Residue replacements in a minibinder against the chaperone Skp

Target, the molecular chaperone Skp from Flavobacteriales (possibly one domain of it): MKNFKILFTTFALLLFSISNAQKIGIVDTNYILDMMPQYKEAEARLNSQIDTWEQELQTMQAEFDKKRSAFENEKVLLVGDQLKLREKEVMDLDKNIKTTTSLRFGKTGEISQLRANLVEPFQDQIWTAIKTMSEKNGLGIVFDKSNDVNVIFLQKRYDYTDKVLDILLKGTEGKEKKSNKK

Starting binder, 63 residues: MTKEEKLKKLNEIYDAESKDLRELYKEYIKSGKGNVWDKKPFDEYFDAMMEIFDKYDEEIKKL

In silico complex, binder last:
């Protein structure tokens, strides 16, 4: 009787410990994003706009280089107000490059607004899907192996990437093509 | 070294550094790693470009 009560109490404590343990999961958010066609389109649009702004800056740089070189070659022929006007023209082109760089790529510039409109909604969708997946599977902590941690070894039962992807793609209806993954 | 020779070398360095940074930034963004969770790559690019501009301005003043 005494040994049975001790064994039962020990078994009950083990069951209670298991039911309260925090589970950990790993996801690969870059893989998830690569499987989202709407993200790939938004990423391409972001990259296209960045290329346009970089081409704009390269064109401005080429004009500055020309005007800078012309001024340096001709300044020995310039005096007084003419010299100051040509020098100011070159300095204004340089300032315009810096101002345009800040307007496009500054921390509060157009790139920040473009990212907010095109990219951040997908980050929110993935965060919500990870939260939903974590709640359904009893996960207390989830790590992103693509961005935040160096994962040297991962057993498949801790990888929740496909479960998160299933949640995200469930809302698009008619996902028969997914059956061909293997 | 003459003032003109120093200026030509400075412009070559500035132009090369600016071009190299822009190409590196394009590859970083196109890899997708800078677009997903963090605007840190965009902030890093901006800060690096401003450092190149400031360095050029400082060296020009020395001429």
């Amino acid at each position: 009787m005494k040994n049975f009560k001790i064994l039962f109490t020990t078994f009950a404590l083990l069951l209670f410990s298991i039911s309260n343990a925090q589970k950990i999961g790993i996801v690969d958010t870059n893989y998830i994003l690569d499987m989202m066609p709407q993200y790939k389109e938004a990423e391409a649009r972001l990259n296209s706009q960045i290329d346009t702004w970089e081409q704009e800056l390269q064109t401005m740089q080429a004009e500055f280089d020309k005007k800078r070189s012309a001024f340096e070659n001709e300044k020995v022929l310039l005096v007084g107000d003419q010299l100051k006007l040509r020098e100011k023209e070159v300095m204004d082109l340089d300032k315009n490059i810096k101002t345009t760089t800040s307007l496009r790529f500054g921390k509060t510039g157009e790139i920040s607004q473009l990212r907010a409109n095109l990219v951040e909604p997908f980050q929110d969708q993935i965060w919500t899907a990870i939260k939903t997946m974590s709640e359904k599977n009893g996960l207390g902590i989830v790590f992103d192996k693509s961005n935040d941690v160096n994962v040297i070894f991962l057993q498949k039962r801790y990888d929740y990437t496909d479960k998160v992807l299933d949640i995200l793609l469930k809302g698009t209806e008619g996902k028969e093509k997914k059956s061909n993954k293997k | 070294m003459t003032k003109e020779e120093k200026l030509k070398k400075l412009n070559e360095i500035y132009d090369a550094e600016s071009k190299d940074l822009r190409e590196l930034y394009k590859e970083y963004i196109k890899s997708g790693k800078g677009n997903v969770w963090d605007k840190k790559p965009f902030d890093e690019y901006f800060d690096a470009m401003m450092e190149i501009f400031d360095k050029y301005d400082e060296e020009i003043k020395k001429l």

The target site was mostly helical. It included a hydrophobic patch (L33, Y39, L118, V119, F122, I126), a second patch around T101, F105 and I111, and charged residues such as D65, R68, D94 and K98. The binder comprised two helices joined by a loop, and its starting sequence could not be placed reliably on the target. All structures and effects came from comparing predicted interfaces, and none was measured. Below, residues belong to the binder unless assigned to the target.

1. With N11→Q, I29→K and K39→P, predicted binding ended up far better than at the start. The binder now took a defined position. In helix 1, Q11 lay against target R68 and hydrogen-bonded to it, while K29 only grazed target E54. In helix 2, P39 rested on target R115. The longer glutamine may have reached the arginine more easily, but no replacement was isolated. This design became the current lead.

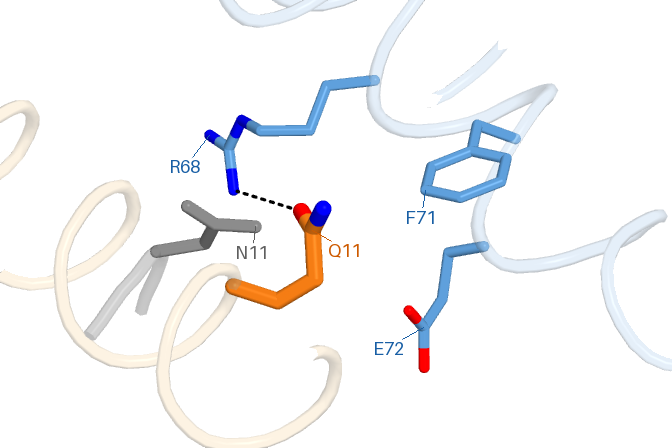
N11→Q near target R68, F71 and E72, with the old binder overlaid on the new pose, the old side chain gray, the new one orange and target residues blue. The close-ups each come from a single predicted structure, whose polar contacts are dashed; the text goes by what most predictions agree on, which may be fewer bonds.

2. Introducing N35→G and D57→E gave much looser predicted binding. Loop residue N35 had hydrogen-bonded to target N30 and N147, which glycine scarcely reached. D57 in helix 2 had formed a salt bridge with target K98, which glutamate lost despite having the same charge. The binder also shifted, bringing D38 near the like-charged target D148. Any of these changes could have contributed, and the lead was kept.

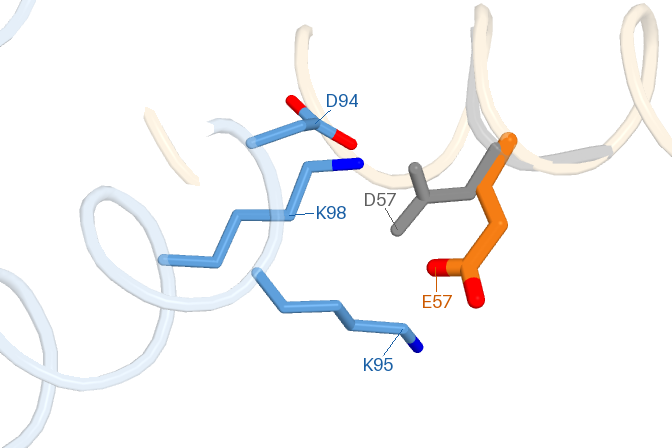
D57→E beside target D94, K95 and K98.

3. The S18→G, N35→G and F46→Y replacements sharply reduced predicted affinity. Position 18 lost its faint contacts with target D65 and R68, and position 35 again lost its hydrogen bonds. Y46 in helix 2 kept the phenylalanine's contact with target F105 and added target T101 and G106. Flexibility from the glycines, particularly within helix 1, may have outweighed that broader packing.

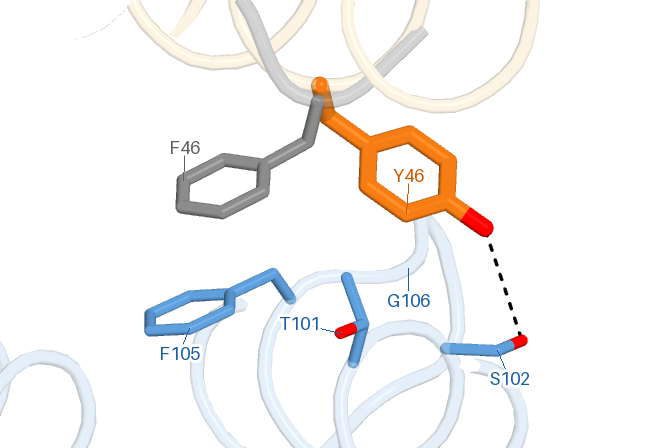
F46→Y with target T101, S102, F105 and G106.

4. According to the prediction, the E17→L, L21→I and F53→V variant bound far worse than the current lead. No reliable placement remained. E17 in helix 1 had formed a salt bridge with target K98, F53 in helix 2 had lain against target K98 and T101, and L21 had made no consistent contact. Removing both charge pairing and aromatic packing around one lysine was a plausible cause.

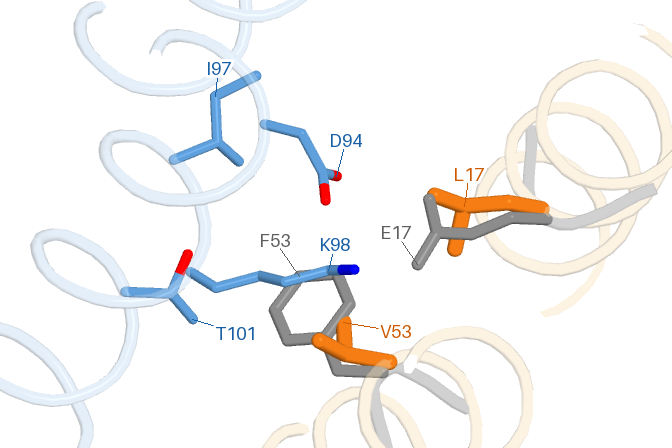
F53→V and E17→L overlaid on the earlier pose, near target D94, I97, K98 and T101.

5. The N35→D and P39→K variant was predicted to associate more readily than the current lead. D35 gave up the asparagine's hydrogen bonds, and the restored K39 rested on target R115 as proline had, so local contacts did not explain the gain. Elsewhere, S18 acquired hydrogen bonds to target D65 and R68, and Y25 met target Q58. Both replacements were carried forward.

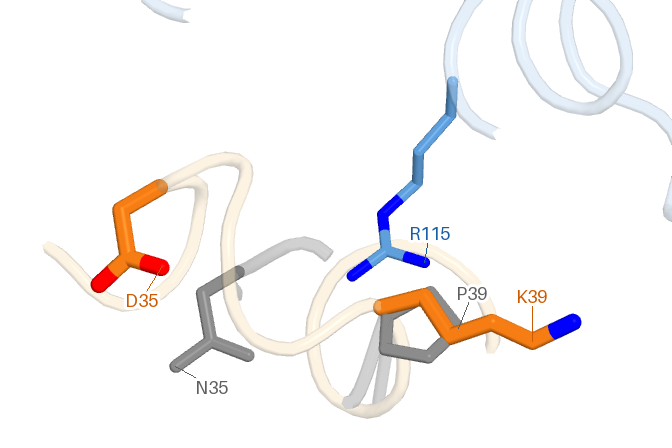
N35→D and P39→K with target R115, the old binder overlaid on the new pose.

6. Together, D15→H, E17→D and F46→I were expected to impair binding severely. The binder sat differently, without the helix 1 salt bridges from D15 to target R68 and from E17 to target K98. H15 hydrogen-bonded to target Q58 instead, and D17 had no stable partner. F46 had covered target T101, S102, F105 and G106, whereas isoleucine met target F105 and I111. A flat ring may suit that surface better, although its effect was not separated from the others.

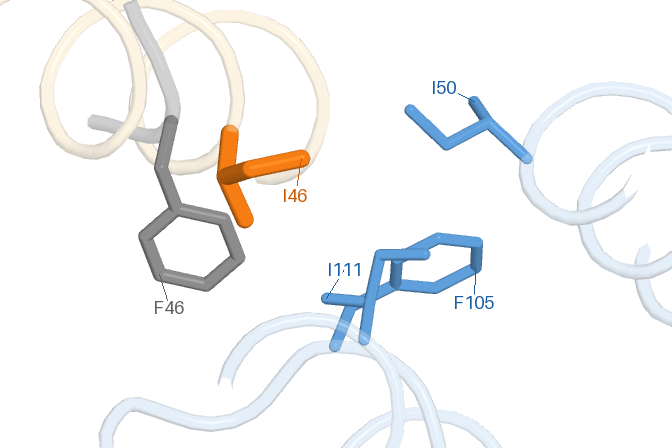
F46→I near target I50, F105 and I111, the old binder overlaid on the new pose.

7. As for Q11→N, the binder ended up binding worse in the model. Glutamine's hydrogen bond and packing with target R68 disappeared, and in a different pose asparagine met target L103 and hydrogen-bonded to target R104. Because the two amides differ by one methylene group, this single reversion suggested that side-chain length mattered here.

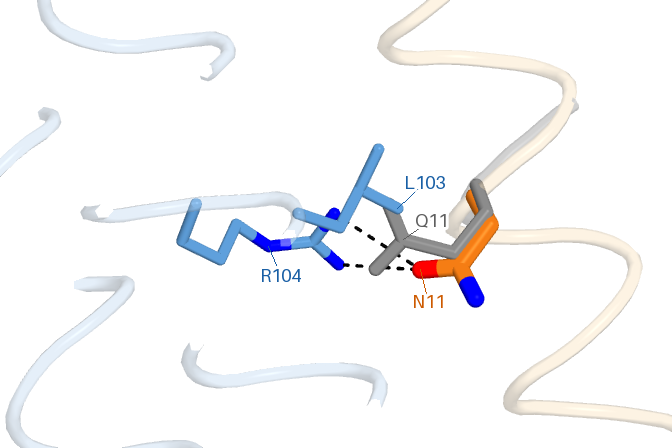
Q11→N near target L103 and R104, the old binder overlaid on the new pose.

8. When D15→E and S18→E were introduced, predicted binding held roughly steady. The salt bridge from D15 to target R68 and the hydrogen bonds from S18 to target D65 and R68 gave way to another arrangement, with E15 near the like-charged target E110 and E18 against target L114. These contacts did not explain the even result, and neither replacement was retained.

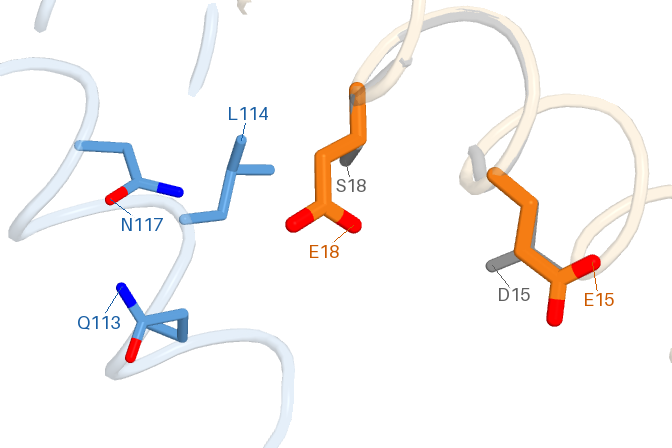
S18→E and D15→E near target Q113, L114 and N117, the old binder overlaid on the new pose.

9. The F42→L replacement enhanced predicted affinity. Phenylalanine at this helix 2 position had contacted target F105 and I111, and leucine kept only the latter. However, W37 gained packing with target V119, and K39 gained hydrogen bonds to target S112 and the backbone of target K107. L7 lost contact with target E87, and S18 lost its bond to target R68. The smaller hydrophobic side chain may have let the loop and adjoining helix settle more closely. This design became the current lead.

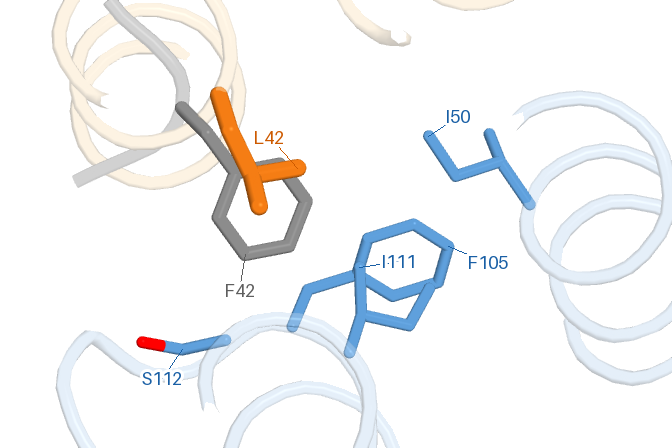
F42→L among target I50, F105, I111 and S112.

10. By the prediction, the Y14→R variant bound far worse than the current lead. The helix 1 tyrosine had nestled against target F64, R68 and D94, whereas arginine only brushed target Q61, D65 and R68. Loss of the ring's packing was the likely cause, perhaps compounded by placing a positive charge near target R68.

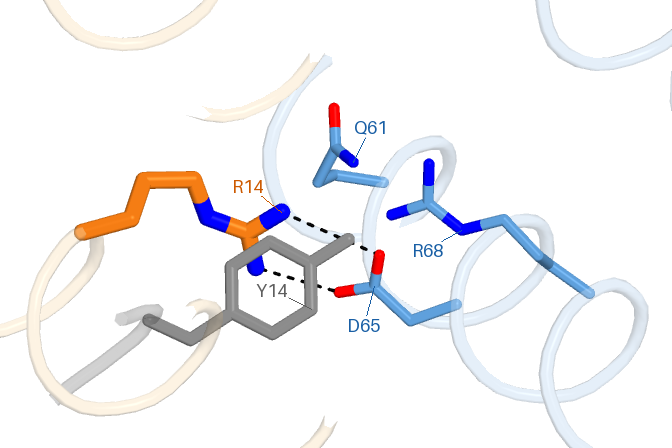
Y14→R near target Q61, D65 and R68, the old binder overlaid on the new pose.

11. The D15→E and V36→E variant was computed to associate less readily than the current lead. Loop residue V36 had fitted among target Y39, A42, E43, L46, L118 and V119, with its backbone hydrogen-bonded to target R115. In the altered pose, E36 merely skimmed target T128, and E15 lay near target E110 without the salt bridge to target R68. A largely nonpolar pocket with an acidic neighbour probably disfavored glutamate, though V36→E was not tested alone.

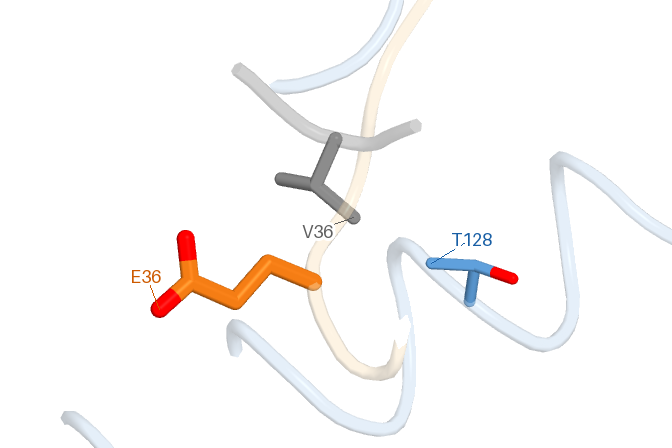
V36→E near target T128, the old binder overlaid on the new pose.

12. Y14→A with L21→I was predicted to impair binding greatly. The tyrosine's contacts with target F64, R68 and D94 vanished as the binder repositioned, leaving A14 against target W53 and R104. L21 had hardly touched target Q61, while I21 met target L114. Although paired with another replacement, the loss of the ring agreed with design 10.

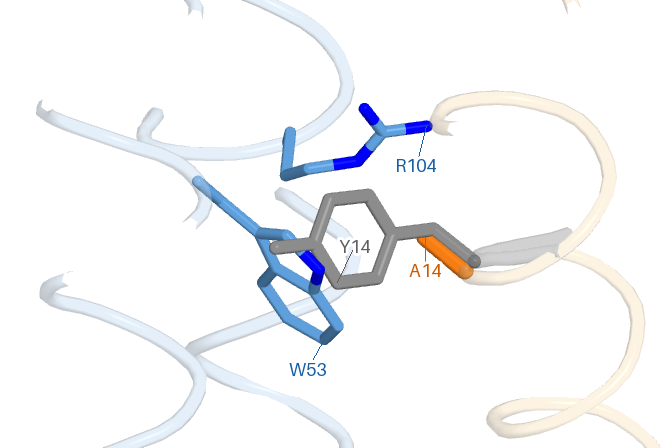
Y14→A near target W53 and R104, the old binder overlaid on the new pose.

13. With Q11→N and F53→L, modelled binding ended up worse. N11 kept the hydrogen bond to target R68 but no longer packed against it, while L53 preserved contact with target K98 and T101. M50 gained contact with target T101, but K39 lost its hydrogen bonds and L42 left target I111. Given design 7, the shorter amide may have contributed, and the effect of leucine remained unresolved.

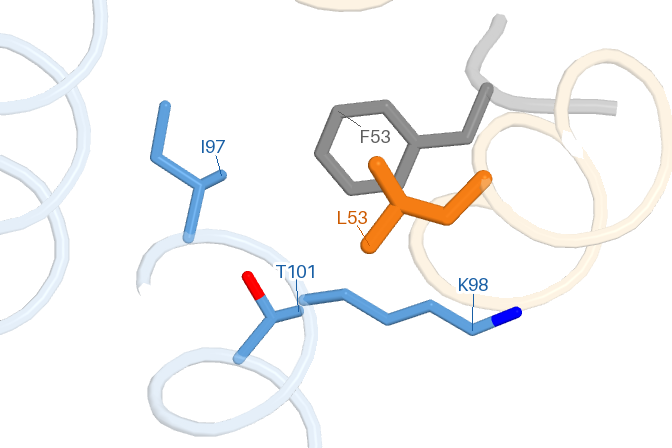
F53→L beside target I97, K98 and T101.

14. Introducing L7→F, K39→Y and Y45→N made predicted binding much looser. The variant had no dependable pose. L7 had made only glancing contacts, but K39 had engaged target K107, S112 and R115, and Y45 in helix 2 had hydrogen-bonded to target E54 while lying against it and target F105. Losing the lysine's flexible reach or the tyrosine's ring could have loosened this helix.

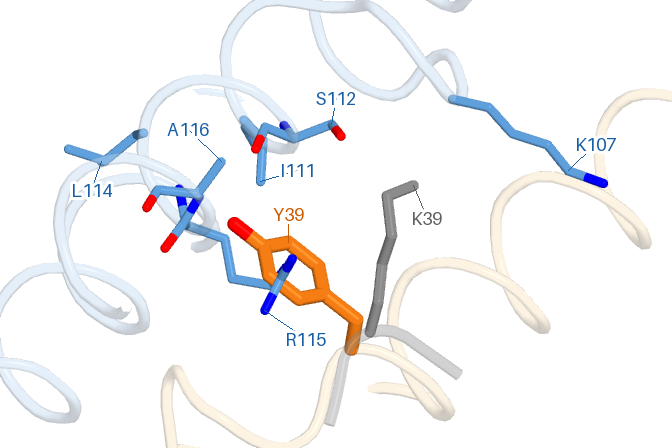
K39→Y overlaid on the earlier pose, near target K107, I111, S112 and R115.

15. The D15→E, K33→H and Y45→E replacements greatly reduced computed affinity. Again the binder could not be placed with confidence. D15 had paired with target R68, while loop residue K33 had lacked a regular partner. Glutamate at position 45 removed the ring and, in the lead's pose, would have faced the acidic target E54, a plausible but unisolated source of repulsion.

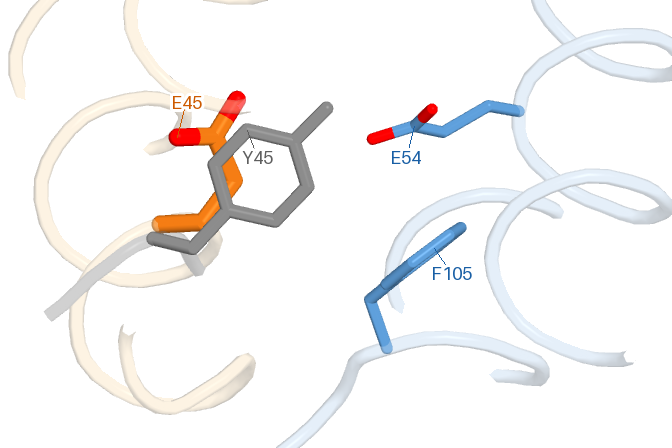
Y45→E overlaid on the earlier pose, near target E54 and F105.

16. According to the model, the W37→Q, L42→R and F46→K variant bound far worse than the current lead. No well-defined complex emerged. Loop residue W37 had contacted target L33, Y39, V119, F122, Q123 and I126, L42 had met target I111, and F46 had covered the surface around target F105. Polar and charged side chains probably matched these patches poorly, though their individual costs were unknown.

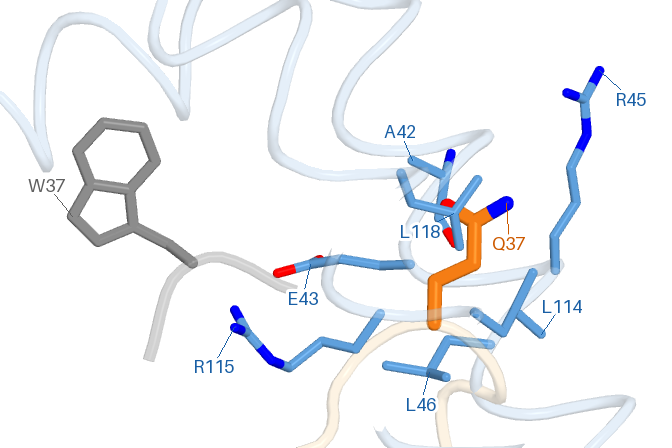
W37→Q overlaid on the earlier pose, near target A42, E43, L46, R115 and L118.

Design 9 ranked best overall, with predicted binding far better than the start. It differed from the starting binder by N11→Q, I29→K, N35→D and F42→L.

Final binder: MTKEEKLKKLQEIYDAESKDLRELYKEYKKSGKGDVWDKKPLDEYFDAMMEIFDKYDEEIKKL

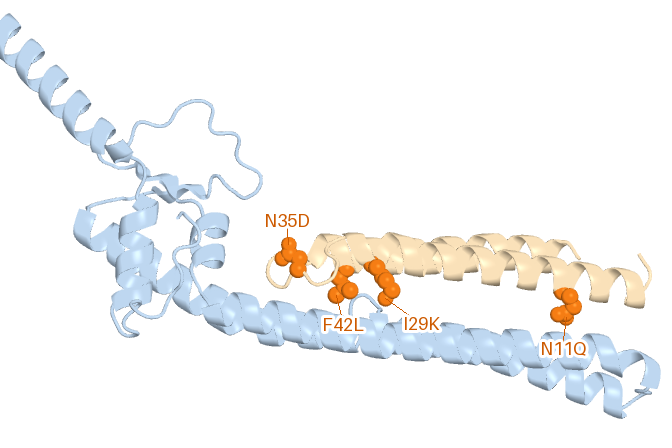
The final complex, with the target pale blue, the binder pale orange and side chains that differ from the start as orange spheres.

The predictions favor a binder that covers this target's hydrophobic patches with its loop and helix 2. In the loop, that means a compact nonpolar V36 and a large aromatic W37. Helix 2 is best served by leucine rather than phenylalanine at position 42, with aromatic Y45, F46 and F53 and a hydrogen-bonding K39. On helix 1, the predictions favor the longer amide of Q11 and the ring of Y14 beside target R68. Acidic D15 pairs with that arginine, as E17 and D57 do with target K98.

The evidence is most direct at positions 11, 14 and 42, which were changed singly, while the other preferences rest on contacts and combined replacements. The predictions argue against removing the rings at positions 14, 37, 45 and 46, putting charges into the hydrophobic patches, or using glycine at positions 18 and 35. Even exchanges between aspartate and glutamate call for caution, since none of the designs containing them preserved the corresponding salt bridge.